The target was an anti-sigma factor antagonist from Pseudomonadota, or possibly one domain of it. Its site was a largely helical surface, with greasy side chains set among polar and charged ones.

Target sequence: MAMQINTSTAGDKAIIRLAGRFDFNDHRTFKMNYEPLLLLATVKTLEIDMEGIEYLDSSALGMMMLLRERSQAVGKTVVLSKPSSTVAQVLDIANFSKLFTITK

Starting design, an 89-residue minibinder: NDEESSERLKEIAKDKGEDAPDYVLMTIGLLRAMKAKAEQGDKKGVAFKVRVLRILKAQTIANLKKLGLDAAVGIVDRMFENIIDIVAQ

Modelled complex:
């Protein structure tokens, strides 16, 4: 139910796996997990794996937007993967398909 | 206008604790993205889109209040309503 977050790296990709509820209460935890990845010179891409996400709110959308901005500032890109059909509809309202690469 | 509103939001957040500036940046980014989508003029699912936008607005306003950003509520409310108007036309 509460957000679960795990990070790993493989080659030039860092993967942030999210599950459960991604909402306002998670903003410090999300930031603490992605900030070290932005410092890794070998990482070119941050992938947010959304397969386990059951719920996200406006804050979750904003957190991903801010991550995108901060990643771009250090020459890294953000990819979103495996959103459910329900999550994908919310992402579309926020114009995420234009801002992110979104994969199955 | 949106640039003026964004600058005022940043000013309101300046002295409101360590989380408030980030939350304002998150909110500004989201509003810009949603406005750009609304301006594309896609006419499918208008009722659904308006319903989701009103939920996102309510969530955002509630969180502004939790962060002591009550002065930002009117600005954010107006920015969301502008986007809803674009979607609904």

The binder faced the site with its second and third helices. Nothing was measured experimentally: all structures and binding effects are computational predictions. Each mutant was built on the working design, the best so far, and its replacements were kept only if it proved superior.

## Mutant 1

M26T and K37Y both altered helix 2. Binder Met26 had lain against target Ser59, Gly62, Met63 and Leu66, while Lys37 formed a salt bridge with target Asp92. The mutant was inferior by the score. Threonine no longer reached Ser59, and tyrosine offered Asp92 a hydrogen bond without the opposite charge. Either loss could have mattered.

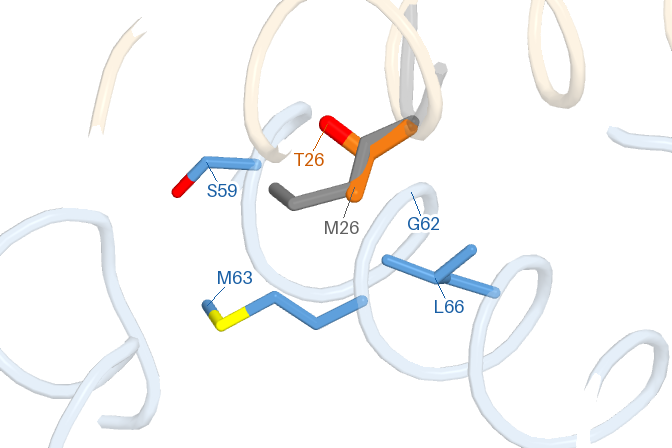
M26T beside target Ser59, Gly62, Met63 and Leu66, with the old side chain gray, the new one orange and target residues blue. Only one of the repeated predictions is pictured each time, with dashes for its possible hydrogen bonds; the text counts only contacts that most of the models share.

## Mutant 2

A36G changed an alanine that grazed target Asn95, and N63D a helix 3 asparagine that touched target Phe24 and hydrogen-bonded to Ser59. The modelled interface deteriorated. Aspartate kept both contacts but brought negative charge near target Asp57. Repulsion was a plausible cause, though glycine may also have loosened helix 2.

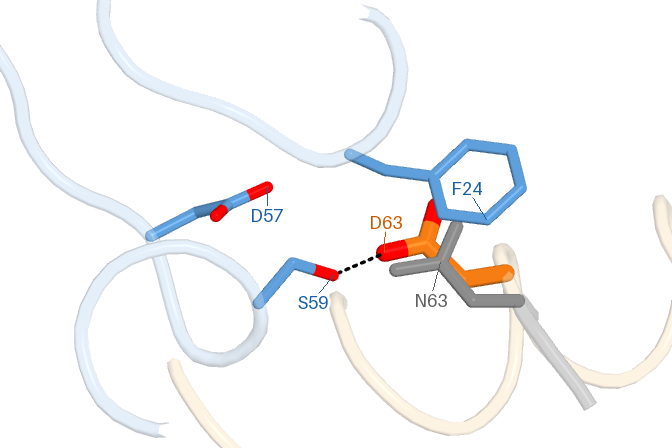
N63D with target Phe24, Asp57 and Ser59.

## Mutant 3

D22F replaced an aspartate that touched target Leu66 and paired with Lys31 and Arg70. The score was essentially unchanged. The ring met target Phe24, His27 and Leu66, so new packing apparently made up for the lost salt bridges.

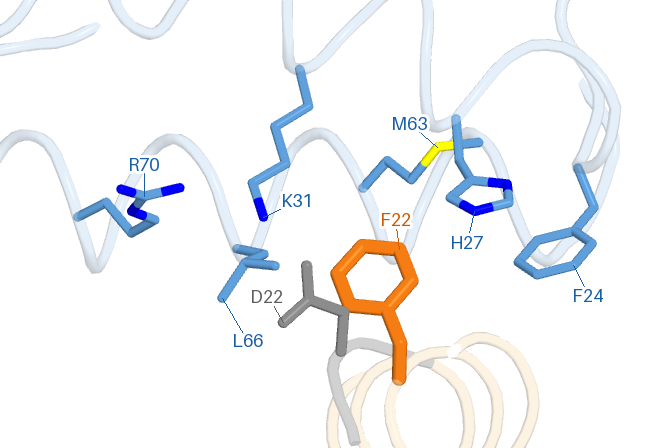
D22F among target Phe24, His27, Lys31, Leu66 and Arg70.

## Mutant 4

This mutant combined E18Y, D19Q, Q59T and N63Y. Binder Glu18 had skirted target Arg28, and Asp19 bonded to His27 and Arg28. Binder Gln59 had hydrogen-bonded to target Tyr55 and the Ser58 backbone, and Asn63 to Ser59.

By the score, it was inferior. Tyr63 found a hydrogen bond to target Asp57, but the new residues at 19 and 59 made only glancing contact, and binder Asp22 lost its salt bridges. The thinner polar network probably hurt.

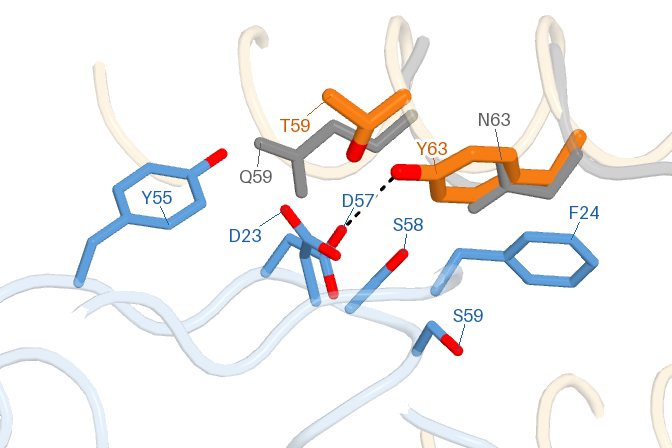
N63Y and Q59T near target Phe24, Tyr55, Asp57, Ser58 and Ser59.

## Mutant 5

M26L and K37A replaced the methionine lying across target Gly62 and the lysine paired with target Asp92. The modelled interface deteriorated. Leucine kept most of the packing, exchanging target Ser59 for Phe24, while alanine touched only Asn95. The missing salt bridge was a likely contributor, although it was not tested alone.

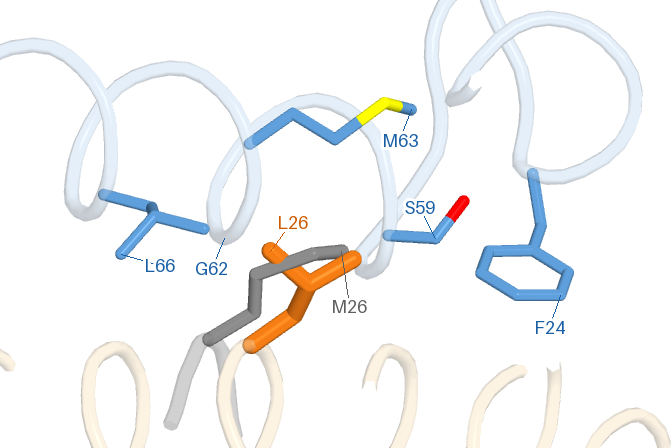
M26L with target Phe24, Ser59, Gly62, Met63 and Leu66.

## Mutant 6

E18Y, near target Arg28, came with M34F, V52W and Q59H. Binder Met34 and Val52 had rested on target Ala94 and Ile93 respectively, and Gln59 had bonded to Tyr55 and Ser58.

The result was far inferior by the score. Phe34 stayed on Ala94 and Trp52 reached target Leu61, but binder Leu56 lost its hold on Leu61, and His59 made no lasting contact. Crowding and lost hydrogen bonds may both have contributed.

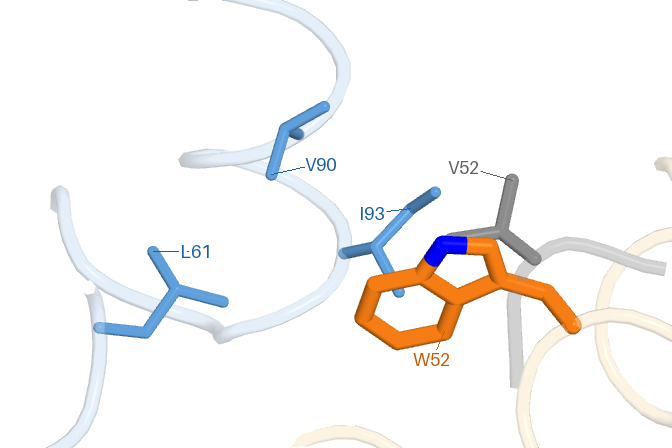
V52W beside target Leu61, Val90 and Ile93.

## Mutant 7

E18T and D22E changed acids facing target Arg28 and the Lys31/Arg70 pair, respectively. With them came K37Y, at the salt bridge to target Asp92, and N63D, at the hydrogen bond to Ser59.

This combination was inferior by the score. Glu22 preserved both its salt bridges, and Thr18 had no stable partner. Tyr37 could not supply charge to Asp92, while Asp63 lost its hydrogen bond and sat near target Asp57, making these two the likelier causes.

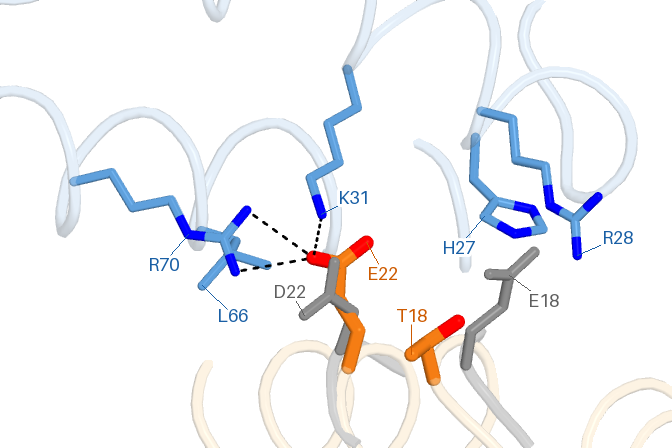
D22E and E18T with target His27, Arg28, Lys31, Leu66 and Arg70.

## Mutant 8

E18Y changed the loop glutamate that brushed target Arg28, and K49R a helix 3 lysine resting on target Ile93. The modelled interface improved, and this became the working design. Tyr18 packed against Arg28, while Arg49 kept the Ile93 contact. Aromatic rings often sit well against arginine, but neither replacement could be credited separately.

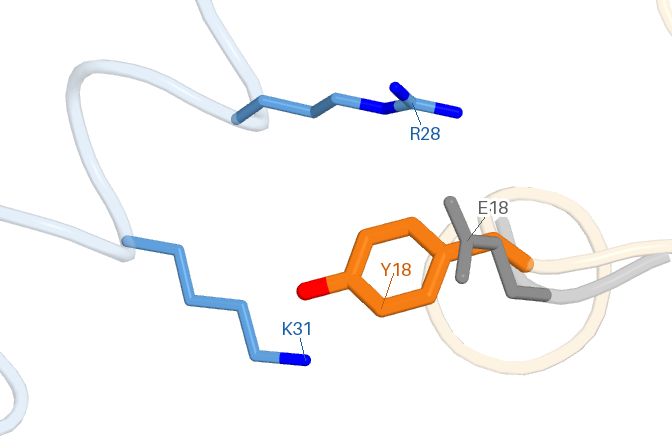
E18Y near target Arg28 and Lys31.

## Mutant 9

L56F replaced a helix 3 leucine that touched target Ser58 and Leu61. The mutant was superior by the score and was carried forward. Phenylalanine kept both contacts and also reached target Asp57 in this model. The broader ring probably filled the space over Ser58 and Leu61 more completely.

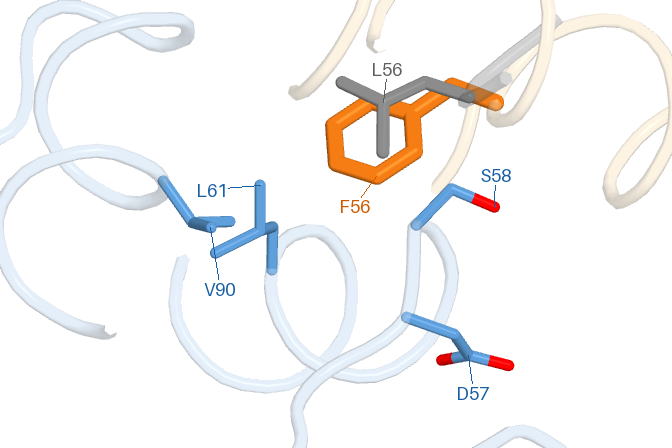
L56F with target Asp57, Ser58, Leu61 and Val90.

## Mutant 10

Y18E restored the original glutamate in place of the ring on target Arg28, alongside M34L, G45N and F48V. Binder Met34 had touched target Ile93 and Ala94, Phe48 had touched Gln89, and loop residue Gly45 had no regular partner.

The modelled interface improved, so all four entered the working design. Leu34 retained Ala94, and binder Tyr23 gained a hydrogen bond to target Ser59, but positions 18, 45 and 48 made no steady contact. The contacts did not readily explain the gain.

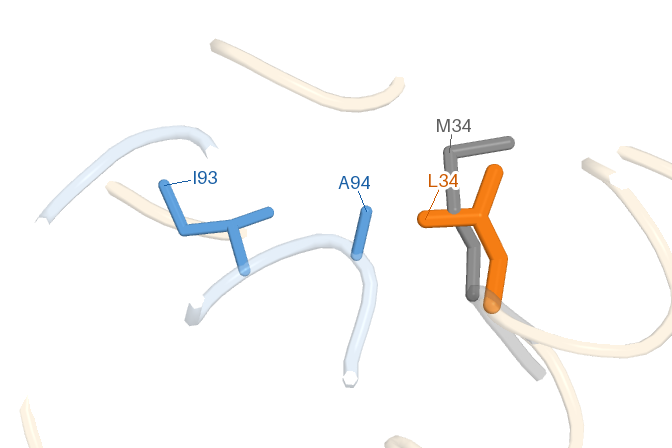
M34L beside target Ile93 and Ala94.

## Mutant 11

Next came L25N, L30A, F56L and N63Q. Binder Leu25 had touched target Leu66, Leu30 and Phe56 both covered Ser58 and Leu61, and Asn63 bonded to Ser59.

The modelled interface deteriorated sharply. Neither Ala30 nor Leu56 reached Leu61, Asn25 let go of Leu66, and Gln63 lost the hydrogen bond. Stripping away so much hydrophobic packing was probably costly.

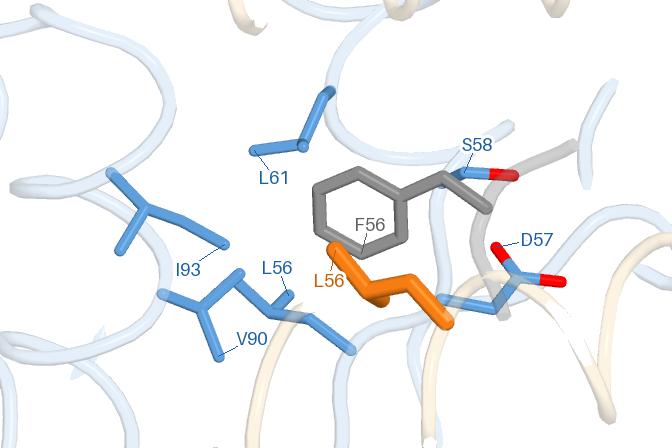
F56L with target Asp57, Ser58, Leu61, Val90 and Ile93.

## Mutant 12

Y23F changed the tyrosine that touched target Phe24 and bonded to Ser59, and L30N the leucine over target Ser58 and Leu61. The pair was inferior by the score. Phe23 kept only the packing. Asn30 still touched Leu61 and bonded to the backbone of target Ser58 and Gly62, but those bonds may not have repaid the cost of burying an amide.

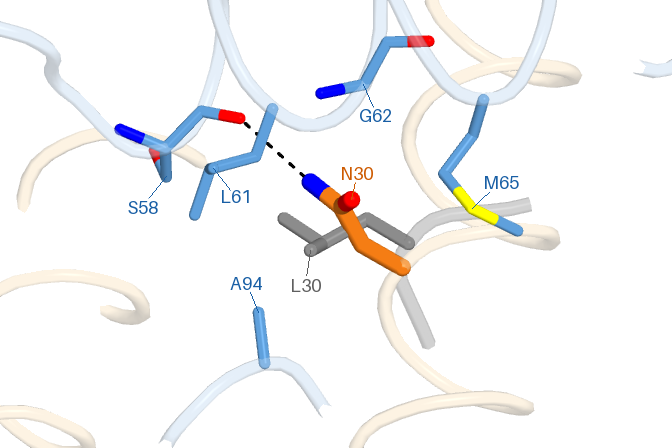
L30N among target Ser58, Leu61, Gly62, Met65 and Ala94.

## Mutant 13

D22F and Y23F, at the links to target Lys31, Arg70 and Ser59, were joined by A33E and T60D. Binder Ala33 had rested on target Met65, and Thr60 had hydrogen-bonded to Ser58.

By the score, the mutant was far inferior. Both rings touched target Phe24, and Asp60 kept its bond. Glu33 bonded to target Asn95 but lay against greasy Met65 and Leu99. Since D22F alone had been neutral earlier, partly burying the new acids was a plausible cause.

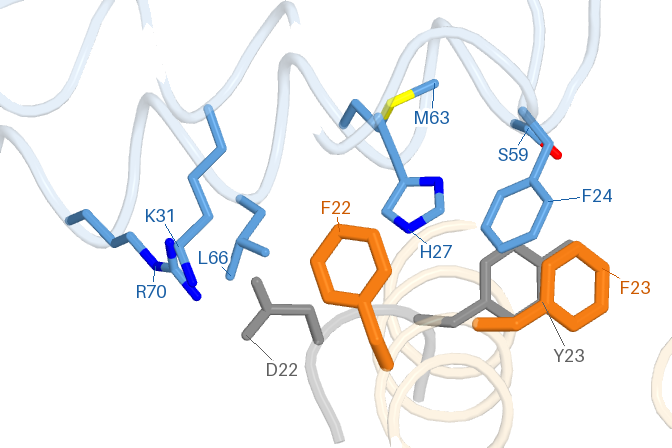
D22F and Y23F with target Phe24, His27, Lys31, Ser59, Leu66 and Arg70.

## Mutant 14

Y23E, A33L, V52L and F56S altered binder residues that had packed, respectively, on target Phe24, Met65, Ile93 and the Ser58/Leu61 patch.

A large deterioration of the modelled interface followed. Leu33 spread onto target Ala94, Asn95, Phe96 and Leu99, and Leu52 stayed on Ile93. However, Glu23 made no bond to target Ser59, and Ser56 scarcely reached Ser58. Losing the ring at 56 probably contributed, given its earlier benefit.

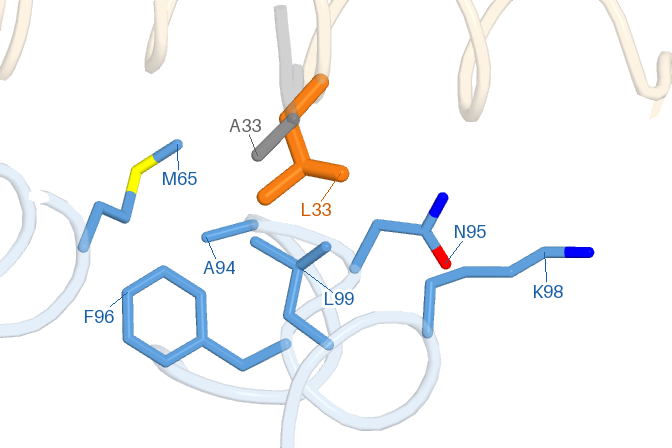
A33L with target Met65, Ala94, Asn95, Phe96 and Leu99.

## Mutant 15

L30F and L34V changed the leucines on target Leu61 and Ala94. K37N and N63Y changed the partners of target Asp92 and Ser59.

This mutant proved far inferior by the score. Phe30 and Val34 gained no new partners. Asn37 traded the salt bridge for backbone hydrogen bonds to target Asp92 and Ile93, and Tyr63 bonded to Asp57 instead of Ser59. The lost charge pair or the bulkier rings could have been responsible.

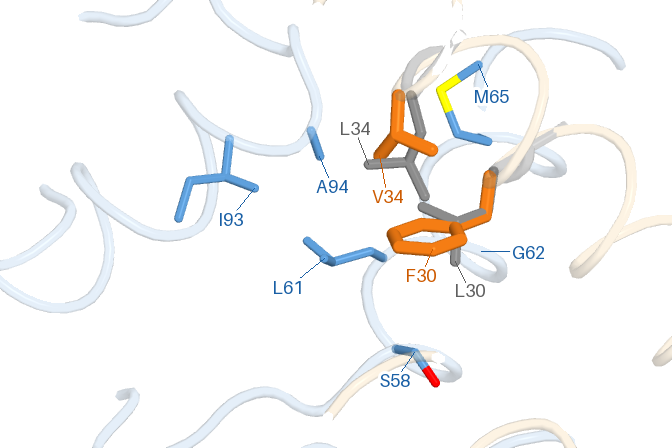
L30F and L34V near target Ser58, Leu61, Gly62, Ile93 and Ala94.

## Mutant 16

D19A replaced the aspartate that hydrogen-bonded to target His27 and formed a salt bridge with Arg28. The modelled interface held level. Alanine merely brushed His27, suggesting that those bonds added little, perhaps because water competed for them.

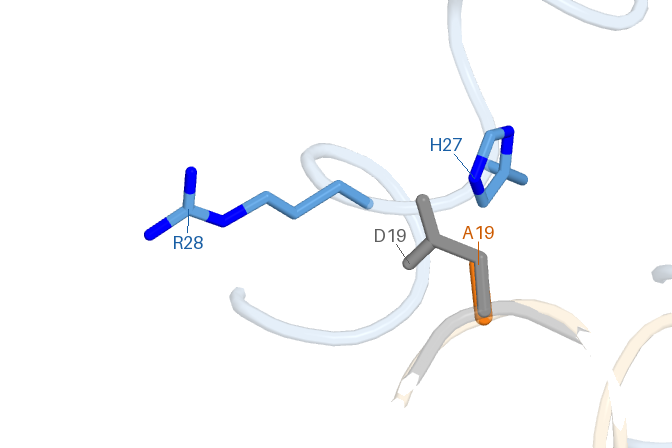
D19A beside target His27 and Arg28.

## Mutant 17

D15N changed a loop residue with no stable target contact, and Q59E the glutamine bonded to target Tyr55 and Ser58. The two designs were comparable by the score. Glutamate kept those bonds despite lying near negatively charged target Asp57, so reach and hydrogen bonding seemed to matter more here than charge.

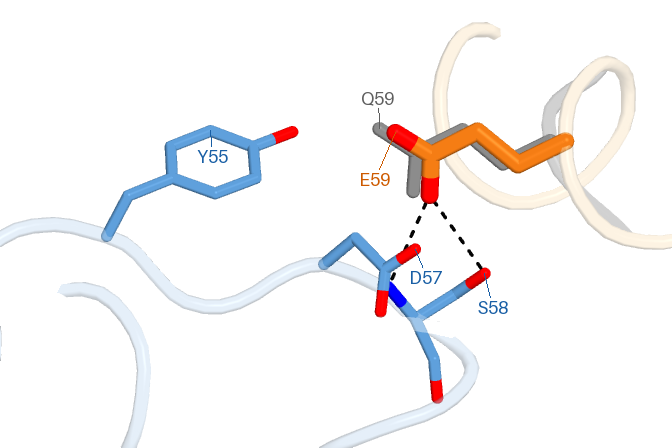
Q59E with target Tyr55, Asp57 and Ser58.

## Mutant 18

M26Q replaced the methionine on target Gly62, Met63 and Leu66, and L67F the leucine on target Phe24. The score hardly moved. Glutamine, similar to methionine in length, kept all three contacts, and Phe67 added target His27. That extra packing may have offset the loss of two hydrogen bonds to target Ser59, from binder Tyr23 and Asn63.

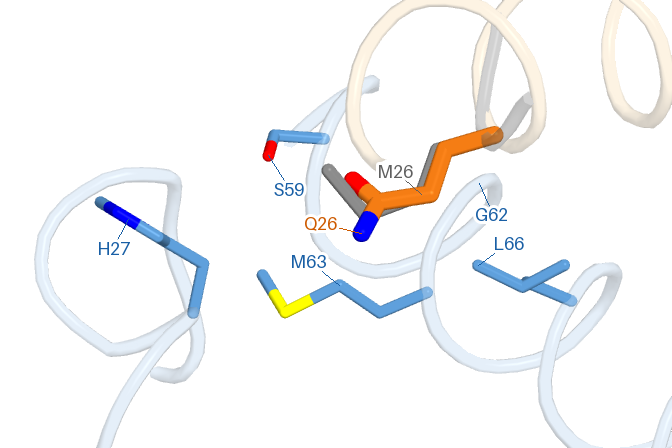
M26Q with target His27, Ser59, Gly62, Met63 and Leu66.

## Mutant 19

S5D changed a helix 1 serine with no regular target contact, while Y23F removed the hydroxyl bonded to target Ser59. The modelled interface was neither better nor worse. Phe23 still packed on target Phe24, so the hydroxyl appeared dispensable, making L30N the likelier cause of the decline in mutant 12.

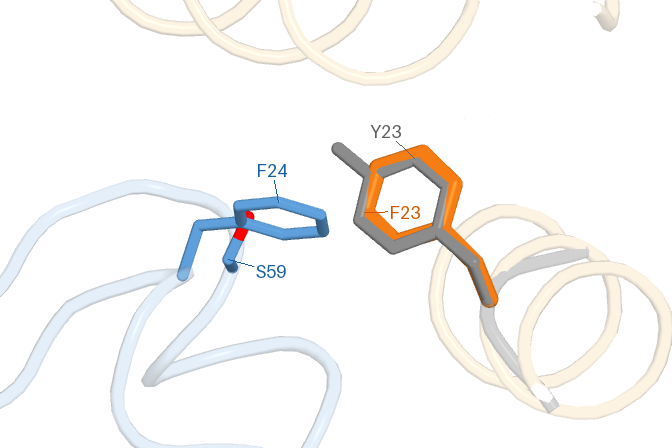
Y23F beside target Phe24 and Ser59.

## What the target wants

The best design was mutant 10, which differed from the start by M34L, G45N, F48V, K49R and L56F. It was far superior to the start by the score, and its interface was predicted with confidence.

Final sequence: NDEESSERLKEIAKDKGEDAPDYVLMTIGLLRALKAKAEQGDKKNVAVRVRVLRIFKAQTIANLKKLGLDAAVGIVDRMFENIIDIVAQ

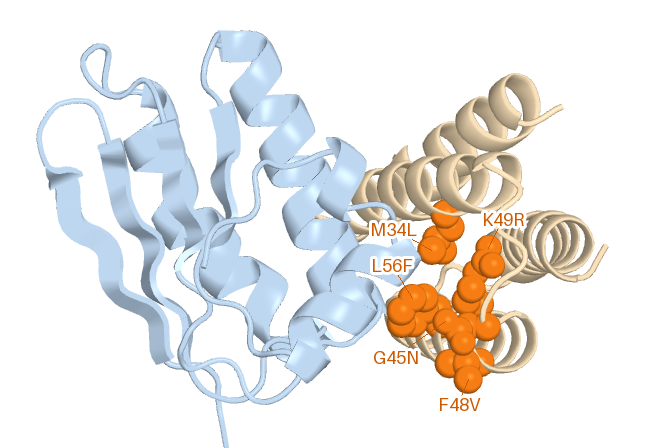
The whole final complex, with the target pale blue, the binder pale orange and side chains that differ from the start as orange spheres.

The predictions favored hydrophobic cover over target Ser58 and Leu61, supplied by binder Phe56 and Leu30. Phenylalanine at 56 was the only gain traced to a single replacement. Around this patch, the best design placed an aromatic ring at binder position 23 against target Phe24, a long uncharged side chain at 26 across Gly62, and modest nonpolar residues at 33, 34 and 52 on Met65, Ala94 and Ile93.

Among polar contacts, the predictions favored binder Lys37 opposite target Asp92, Asn63 beside Ser59, and glutamine or glutamate at 59 reaching Tyr55 and Ser58. Every mutant that replaced Lys37 or Asn63 was inferior, although each carried other replacements too. Binder positions 19 and 22 were more forgiving and could each give up their salt bridges.

The combinations that fared poorly suggested avoiding small or polar residues at binder positions 30 and 56, acids at 33 or 63, and extra bulk at 30 or 52. Additional contacts alone were no guarantee of better predicted binding.